# Shaping a minibinder for a bacterial GFA family protein

The target is a bacterial GFA family protein with this sequence: MSETTPLKGSCHCGATTFEVTSPPKEVTRCNCTFCTKRGPLWAYYDPEQVKFTRREQVGTYDRNAPVAHHHCQTCGCGTWTDTPVWENNAPVPGKFKVGINSRLFDDFNLDAVRVVFLDGRNLW

The starting minibinder is: GLREAFRRMSARERERFARAVLRFLRRKGRADSEAARRLARFIRSEAGHSEEEFAALLRELGLTPYQKWFILAIFERYSGEPLDREEWARLLQ

Here is the predicted structure of the unmutated complex.
Amino acid sequence: MSETTPLKGSCHCGATTFEVTSPPKEVTRCNCTFCTKRGPLWAYYDPEQVKFTRREQVGTYDRNAPVAHHHCQTCGCGTWTDTPVWENNAPVPGKFKVGINSRLFDDFNLDAVRVVFLDGRNLW
Amino acid sequence: GLREAFRRMSARERERFARAVLRFLRRKGRADSEAARRLARFIRSEAGHSEEEFAALLRELGLTPYQKWFILAIFERYSGEPLDREEWARLLQ
């Protein structure tokens, strides 16, 4: 049977808290100019796999891009994205993934997880 | 649609859109190209905003499919007008 073990996460100050249905098997490191400066390690989920239990003081950076990058305005942590699902080199209307910054997971050994590289600098 | 959205935009709104697109292209090292200048001129124009010409200009920039869709996303933000994803997927081929 596949195992589902819920995993909780939060920004440093606790204004953003969430739970995912299972820990990620891999995380994505993107080298685009934005991700390079902010340093997230993305774990992607279907929206129904993510439950936000608190979202206060949320900032969003989405100028000049279809991906909405969220952060905590209180402590500055990069938190999650709303990322379109892509098929045939185009976004699928109304279909999104949630990118969780896996650095925010509680009780998770991020040093042991497989890191997958995404060449975002040349893709977007 | 794109023609209707441009028709509703003021000159100031078209200028803000053009500047946003050029900023994106600068991050990709393409803002000083003739193709980028033609695209900016197209956006700034008061009329003649055909979907086919916009798509052709996007193809001339040497962008990936994702980057072309980023420019369309900038358009949607500045115009407030959603674009038909299937139509634009065909136009950008």

All structures and binding outcomes described here are computed predictions, not laboratory measurements.

## 1. Tyr66 to Ala

Problem: The first mutant changes binder Tyr66 to Ala in helix 5. The starting design has no reliable placement on the target, so the tyrosine's contacts are unknown. Is the substitution predicted to be affinity-enhancing, affinity-reducing or neutral?

Solution: Affinity-reducing, by prediction, so the start remains the working design. The mutant cannot be placed reliably either, leaving no contacts to explain the result.

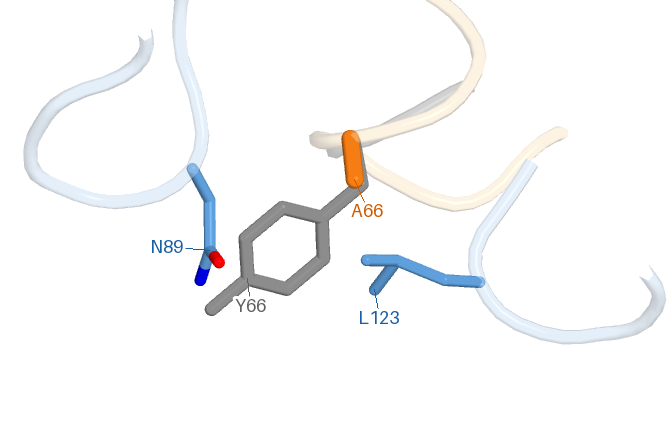
Tyr66 to Ala near target Asn89 and Leu123, with the old binder laid onto the new pose, the old side chain gray, the new one orange and target residues blue. Only one of the repeated predictions is pictured each time, with dashes for its possible hydrogen bonds; only those that persist from model to model count as bonds in the text.

## 2. Tyr66 to Arg, Arg77 to Gln

Problem: Binder helix 5 takes Tyr66 to Arg and Arg77 to Gln, both at positions without known partners. Is this mutant expected to bind less well than the working design?

Solution: Yes, it is predicted to bind less well, and neither substitution is kept. Its position on the target is uncertain, and the two effects cannot be separated.

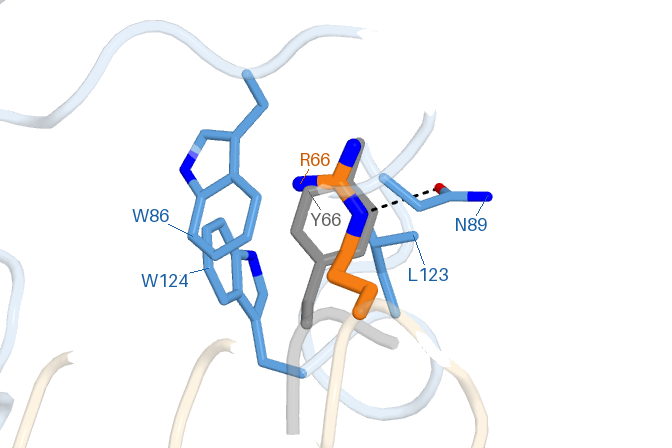
Tyr66 to Arg, with target Trp86, Asn89, Leu123 and Trp124.

## 3. Lys28 to Met, Arg85 to Met

Problem: The binder trades two positive charges for nonpolar side chains, with Lys28 to Met in helix 2 and Arg85 to Met in helix 6. Neither old residue has established contacts. How well does this mutant bind?

Solution: Probably less well than before, according to the prediction, and it is set aside. No dependable complex emerges to show why.

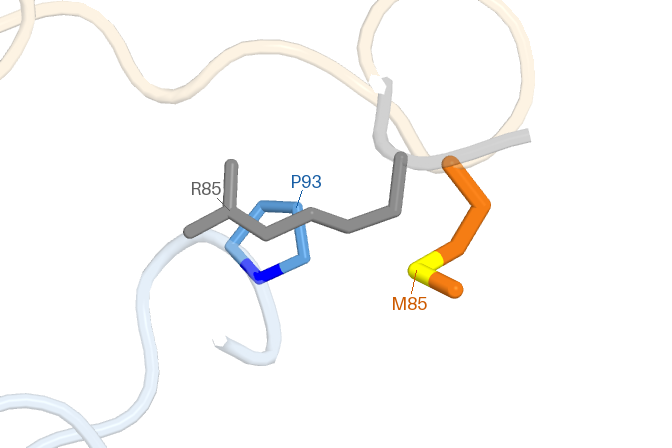
Arg85 to Met near target Pro93, with the old binder laid onto the new pose.

## 4. Phe24 to Arg, Ala73 to Leu

Problem: This mutant combines Phe24 to Arg in binder helix 2 with Ala73 to Leu in helix 5. What the old residues touch is unknown. Is predicted binding better, worse or the same?

Solution: Better. It becomes the working design and now has a credible modelled position on the target. Binder Arg24 hydrogen-bonds to the backbone of target Asn64, while Leu73 rests against target Pro66, Trp86 and Pro91. Leucine plausibly covers this nonpolar patch better than alanine can, although either substitution could account for the gain.

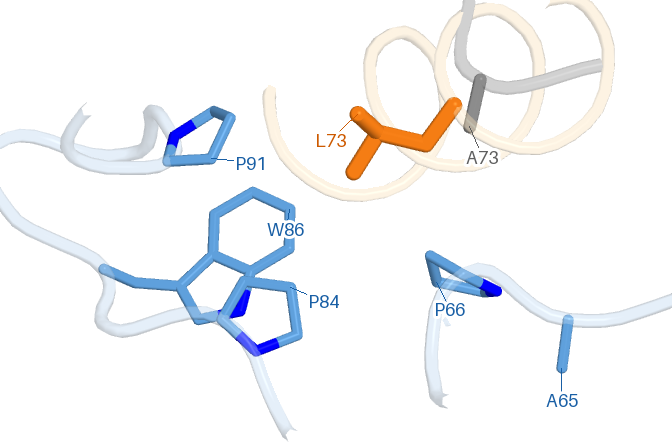
Ala73 to Leu, with target Ala65, Pro66, Pro84, Trp86 and Pro91.

## 5. Ala20 to Val, Tyr78 to His

Problem: Binder Ala20 in helix 2 only grazes target Asn64, and Tyr78 in helix 5 lies against target Arg63. Would you classify Ala20 to Val with Tyr78 to His as enhancing, reducing or neutral for predicted affinity?

Solution: Strongly enhancing, and both are carried forward. Val20 makes fuller contact with target Asn64. His78 still lies against target Arg63 and adds hydrogen bonds to its backbone and side chain. The smaller ring may position its polar atoms better while valine fills a gap, but their shares of the gain are unknown.

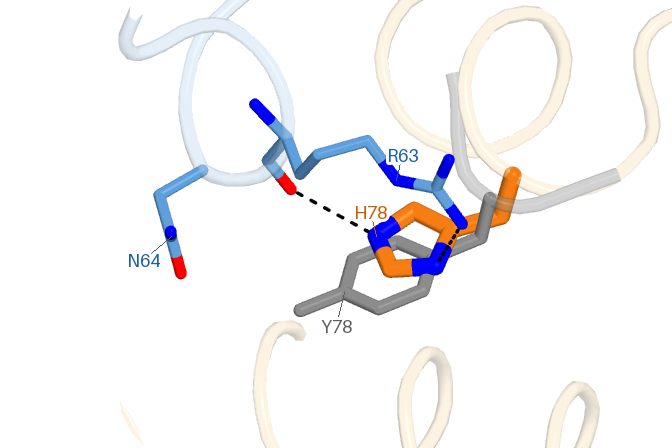
Tyr78 to His, with target Arg63 and Asn64.

## 6. Tyr66 to Met

Problem: Binder Tyr66 in helix 5 now hydrogen-bonds to target Trp86 and contacts target Trp86, Leu123 and Trp124. Is the Tyr66 to Met mutant predicted to bind less well than the working design?

Solution: No, it is predicted to bind better, and Met66 is kept. It retains only the packing against target Trp86, so the contacts alone do not explain the gain. A flexible nonpolar chain may fit beside the indole more comfortably than a rigid ring does.

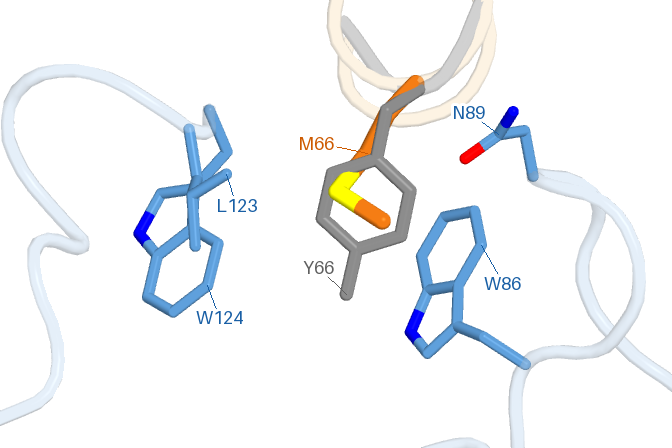
Tyr66 to Met, with target Trp86, Asn89, Leu123 and Trp124.

## 7. Lys28 to Val, Ile74 to Val

Problem: Binder Lys28 in helix 2 hydrogen-bonds to the backbone of target Trp124, and Ile74 in helix 5 touches target Asn64 and Ala65. After Lys28 to Val and Ile74 to Val, how well does the mutant bind?

Solution: Probably about as well as before, by prediction, so the working design stays. Val28 hardly reaches target Trp124, and Val74 keeps only target Ala65. Binder Arg24 moves from target Asn64 to Trp124, Met66 gains target Asn89, and Phe70 loses target Trp86. These gains and losses may roughly cancel.

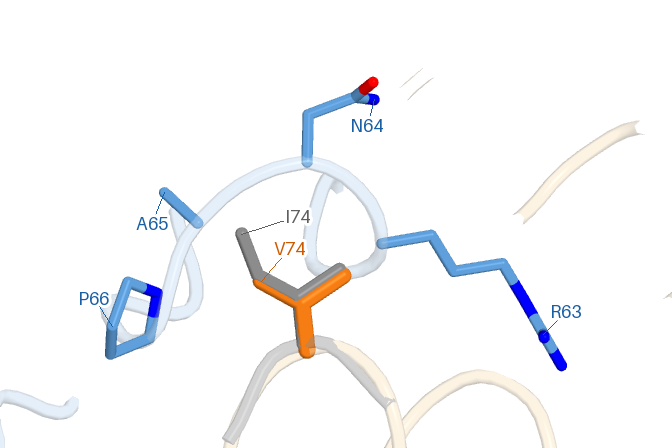
Ile74 to Val, with target Arg63, Asn64, Ala65 and Pro66.

## 8. Leu73 to Phe

Problem: Binder Leu73 in helix 5 sits against target Pro66, Trp86 and Pro91. Is Leu73 to Phe better, worse or the same for modelled binding?

Solution: Worse, so leucine stays. Phe73 touches the same residues, but contacts shift elsewhere. Despite some gains, binder Arg24 loses its bond to target Asn64, Arg27 leaves target Thr33, and Phe70 leaves target Trp86. The larger ring may nudge the binder out of its better fit.

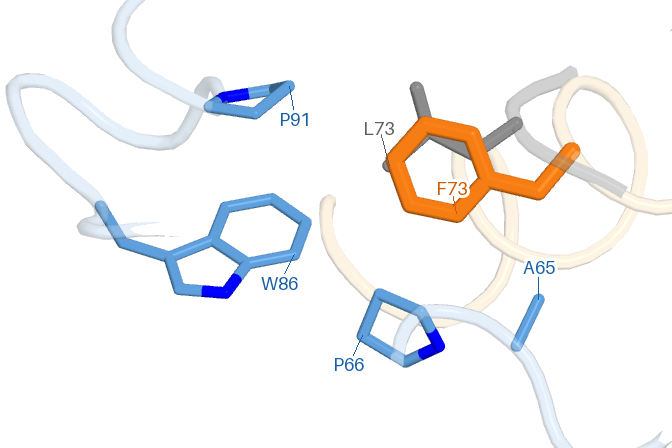
Leu73 to Phe, with target Ala65, Pro66, Trp86 and Pro91.

## 9. Arg24 to Tyr, Arg27 to His, Phe70 to His

Problem: In binder helix 2, Arg24 bonds to the backbone of target Asn64 and Arg27 touches target Thr33. In helix 5, Phe70 contacts target Pro66, Trp86 and Trp124. Do Arg24 to Tyr, Arg27 to His and Phe70 to His together enhance, reduce or preserve predicted affinity?

Solution: They reduce it sharply and are dropped. Tyr24 leans on target Trp124 without the old hydrogen bond, His27 only skims the target, and His70 loses target Trp86. Binder Val20 and Arg85 also lose their packing. A smaller, more polar ring at 70 may suit this nonpolar surface poorly, though its effect is not isolated.

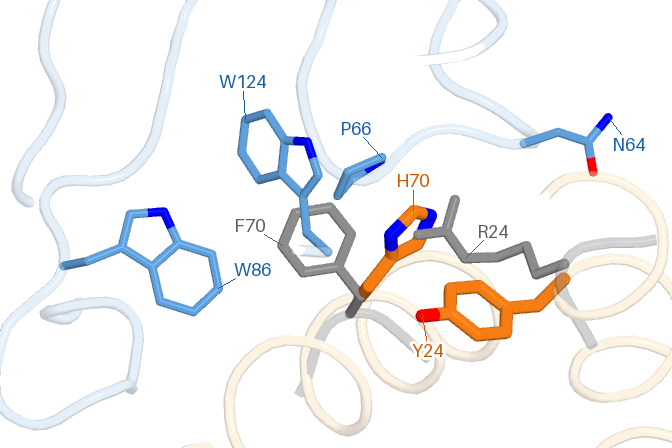
Phe70 to His and Arg24 to Tyr, with target Asn64, Pro66, Trp86 and Trp124.

## 10. Ile74 to Val, Glu87 to Gln

Problem: Binder Ile74 contacts target Asn64 and Ala65, while binder Glu87 in helix 6 has no lasting partner. With Ile74 to Val and Glu87 to Gln, is the mutant expected to bind less well?

Solution: Yes, predicted binding weakens, and neither is kept. Val74 loses target Asn64, and Gln87 stays unengaged. Binder Arg24 again switches to target Trp124, and Phe70 exchanges target Trp86 for Ala65. Lost packing might contribute, but similar losses are tolerated in mutant 7, so the cause is unclear.

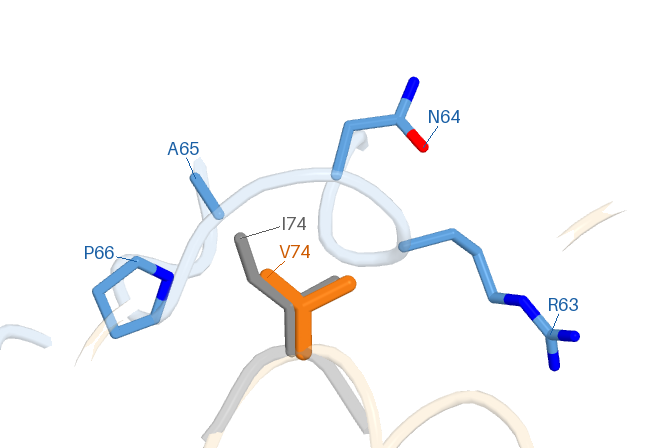
Ile74 to Val, beside the target stretch from Arg63 to Pro66.

## 11. Val20 to Arg, Pro65 to Ala, Met66 to Ala

Problem: Binder Val20 rests on target Asn64. In helix 5, Pro65 brushes target Asn89 and Met66 meets target Trp86. After Val20 to Arg, Pro65 to Ala and Met66 to Ala, how well does the mutant bind?

Solution: Probably far less well, by prediction, and it is discarded. It can no longer be placed reliably. Arginine may crowd position 20, and alanine at 66 may be too short to cover target Trp86, but no single substitution can be blamed.

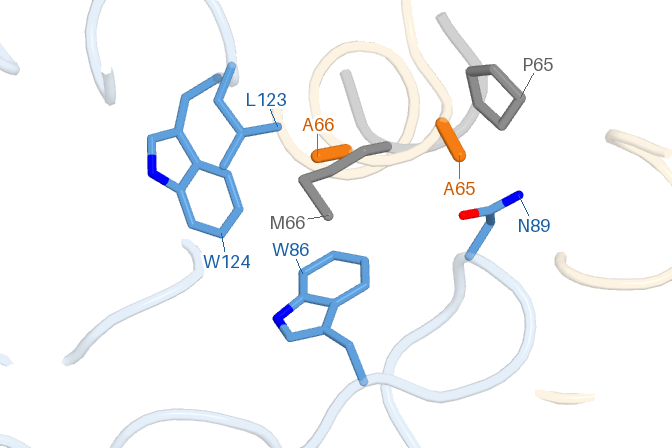
Met66 to Ala and Pro65 to Ala, with target Trp86, Asn89, Leu123 and Trp124.

## 12. Lys28 to Val

Problem: Binder Lys28 donates a hydrogen bond to the backbone of target Trp124. Is Lys28 to Val, on its own, better, worse or the same for predicted binding?

Solution: Worse, and the working design is unchanged. Val28 makes only glancing contact with target Trp124. Its short hydrocarbon side chain cannot replace the hydrogen bond, and no new contact appears elsewhere, which likely explains the decline.

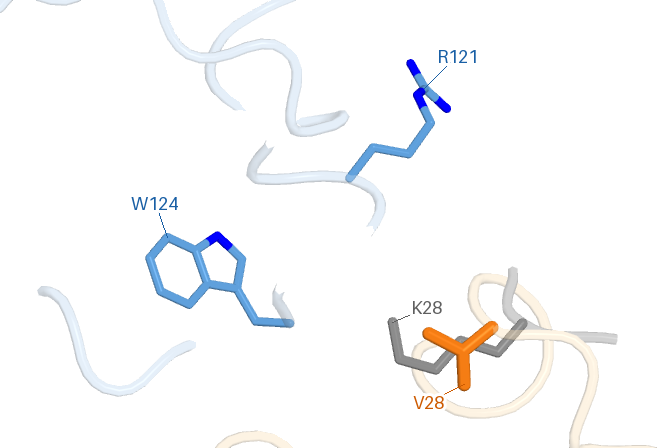
Lys28 to Val, with target Arg121 and Trp124.

## 13. Met66 to Ser, Leu73 to Trp, His78 to Gln

Problem: Along binder helix 5, Met66 touches target Trp86, Leu73 covers target Pro66, Trp86 and Pro91, and His78 bonds to target Arg63. Are Met66 to Ser, Leu73 to Trp and His78 to Gln jointly enhancing, reducing or neutral for computed affinity?

Solution: Severely reducing, and none is kept. The mutant has no trustworthy bound arrangement. Serine offers little nonpolar surface, tryptophan may overfill the space at 73, and glutamine may not reproduce histidine's geometry. Any of these could contribute.

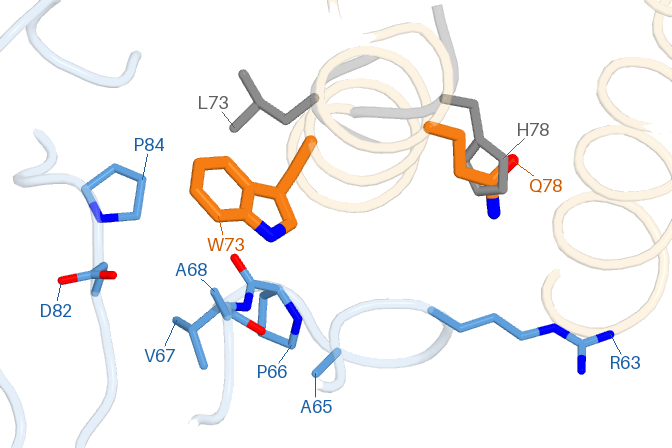
Leu73 to Trp and His78 to Gln, with target residues including Arg63, Ala65, Pro66 and Pro84.

## 14. Ala35 to Pro, Glu87 to Gln

Problem: Neither binder Ala35 in helix 3 nor Glu87 in helix 6 touches the target consistently. With Ala35 to Pro and Glu87 to Gln, is the mutant predicted to bind less well?

Solution: No, about as well, and the working design stays. Both new residues remain without steady partners, which probably explains the tolerance. Binder Arg24 gains a bond to the backbone of target Trp124 without evident benefit.

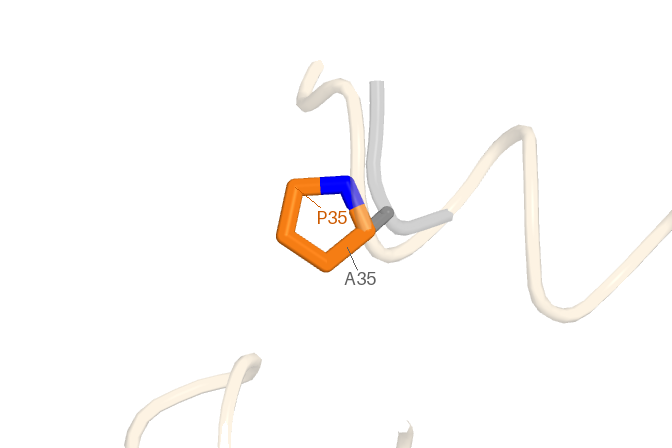
Ala35 to Pro, with no target residue close enough to be drawn.

## 15. Lys28 to Glu

Problem: Lys28 to Glu reverses the charge of the binder side chain that bonds to the backbone of target Trp124. How well does this mutant bind?

Solution: Probably much less well, according to the prediction, and it is dropped. Glu28 scarcely touches target Trp124. Binder Arg24 shifts there from target Asn64, and Arg77 loses its bond to the backbone of target Asp62. Trp124 ends the target chain shown, so its terminal oxygens may repel glutamate, which would fit a larger penalty than for uncharged valine.

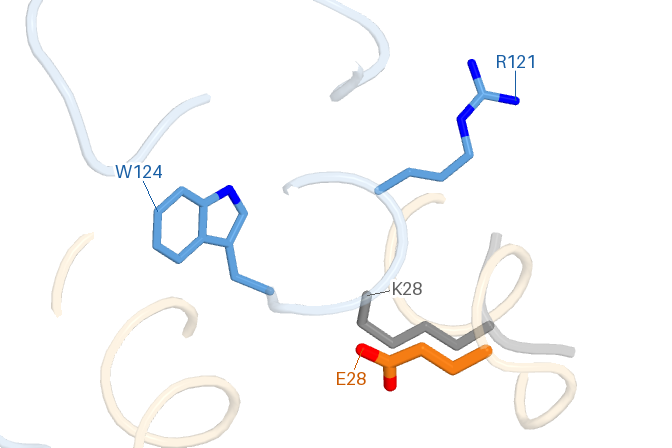
Lys28 to Glu, with target Arg121 and Trp124.

## 16. Arg27 to Glu, Lys28 to Val, Ile74 to Val

Problem: Binder Arg27 rests on target Thr33, Lys28 bonds to target Trp124, and Ile74 touches target Asn64 and Ala65. With Arg27 to Glu, Lys28 to Val and Ile74 to Val, is predicted binding better, worse or the same?

Solution: Better, and all three enter the working design. Glu27 touches and hydrogen-bonds to target Thr33, while its own backbone bonds to target Arg121. Val28 grazes that arginine, and Val74 keeps target Ala65. Binder Arg24 now bonds to the backbones of target Arg121 and Trp124, as binder Arg23 takes over at target Asn64. Some packing on target Trp86 and Asp62 is lost.

The two valines together are neutral in mutant 7, so Glu27 makes the difference in this background. It may help by accepting a hydrogen bond from the threonine and easing repulsion near target Arg121.

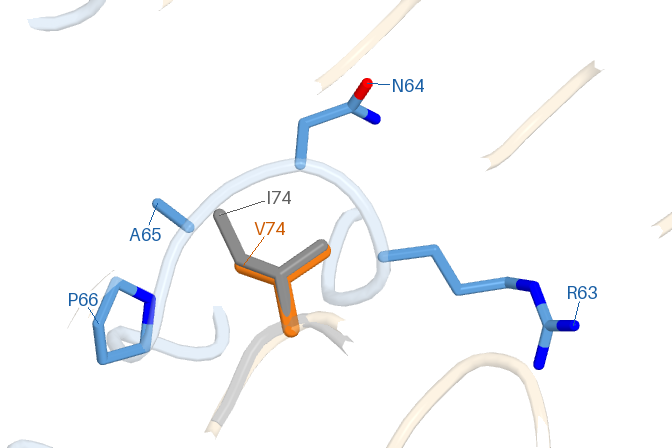
Ile74 to Val, alongside target Arg63, Asn64, Ala65 and Pro66.

## 17. Glu27 to Leu, Arg85 to Gln

Problem: Binder Glu27 engages target Thr33 and Arg121, and Arg85 in helix 6 lies against target Pro93. Is Glu27 to Leu with Arg85 to Gln predicted to be affinity-enhancing, affinity-reducing or neutral?

Solution: Strongly affinity-reducing in the prediction, and both are rejected. The binder's placement becomes uncertain. Leucine's side chain cannot hydrogen-bond to target Thr33, which fits a useful role for glutamate, although losing Arg85 may also matter.

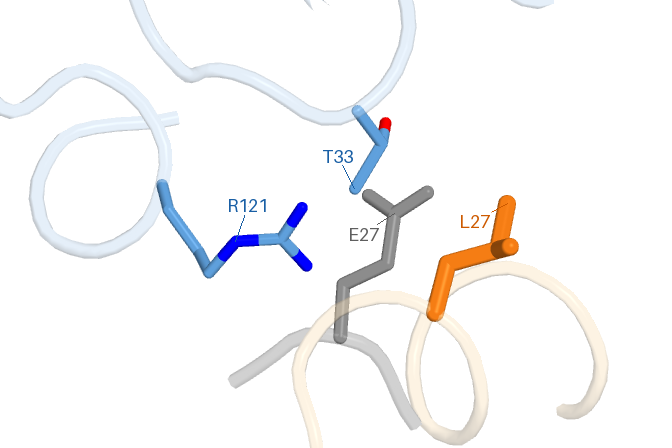
Glu27 to Leu, with target Thr33 and Arg121.

## 18. Arg77 to Met, His78 to Asn

Problem: In binder helix 5, Arg77 bonds to the backbones of target Asp62 and Pro66, and through its own backbone to target Arg63. His78 rests on that arginine and bonds to its backbone. With Arg77 to Met and His78 to Asn, is the mutant expected to bind less well?

Solution: Yes, predicted binding is weaker, and the working design stays. Met77 touches target Asp62, Arg63 and Pro66 without hydrogen bonds, while Asn78 keeps the backbone bond but loses the packing. This stretch seems to favor hydrogen bonding and packing together, though the substitutions are not tested separately.

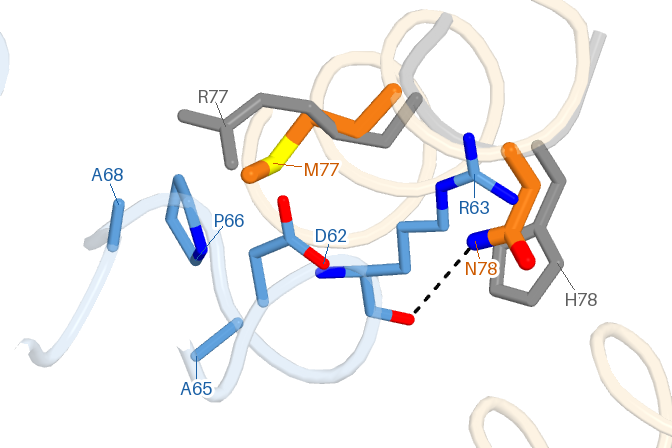
Arg77 to Met and His78 to Asn, with target Asp62, Arg63, Ala65, Pro66 and Ala68.

## What this target wants from a binder

The best design overall is mutant 16: GLREAFRRMSARERERFARVVLRRLREVGRADSEAARRLARFIRSEAGHSEEEFAALLRELGLTPMQKWFILLVFERHSGEPLDREEWARLLQ

It carries Ala20 to Val, Phe24 to Arg, Arg27 to Glu, Lys28 to Val, Tyr66 to Met, Ala73 to Leu, Ile74 to Val and Tyr78 to His. It is predicted to bind far better than the start, with a confidently modelled interface.

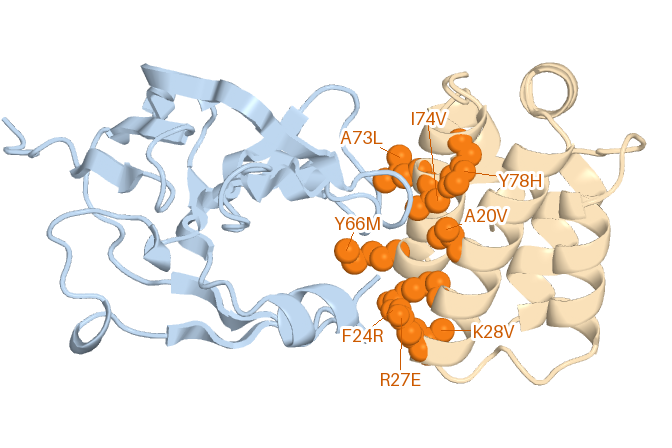
The whole final complex, with the target pale blue, the binder pale orange and side chains that differ from the start as orange spheres.

The predictions favor a nonpolar face on binder helix 5. There, Met66, Trp69, Phe70, Leu73 and Val74 cover a target surface built around Ala65, Pro66, Trp86, Pro91 and Trp124. Methionine is preferred to tyrosine at 66, and leucine to phenylalanine at 73. Binder Val20 adds packing on target Asn64, as Arg85 does on target Pro93.

Around this face, the predictions favor hydrogen-bond donors that reach the target's backbone. Binder Arg77 and His78 serve target Asp62, Arg63 and Pro66, while binder Arg23 meets target Asn64. Binder Arg24 reaches target Arg121 and Trp124, and Gln67 reaches target Asn122. Position 27 does best with glutamate facing target Thr33, at least alongside Val28 and Val74. The roles of Arg23, Gln67 and Trp69 rest on modelled contacts alone, since none is varied.

The predictions argue against a negative charge at binder position 28, a bulky aromatic at 73, and replacing Lys28 with valine on its own. Short or charged residues at 66 and the loss of Arg77 also fare poorly, though most of that evidence comes from combined substitutions.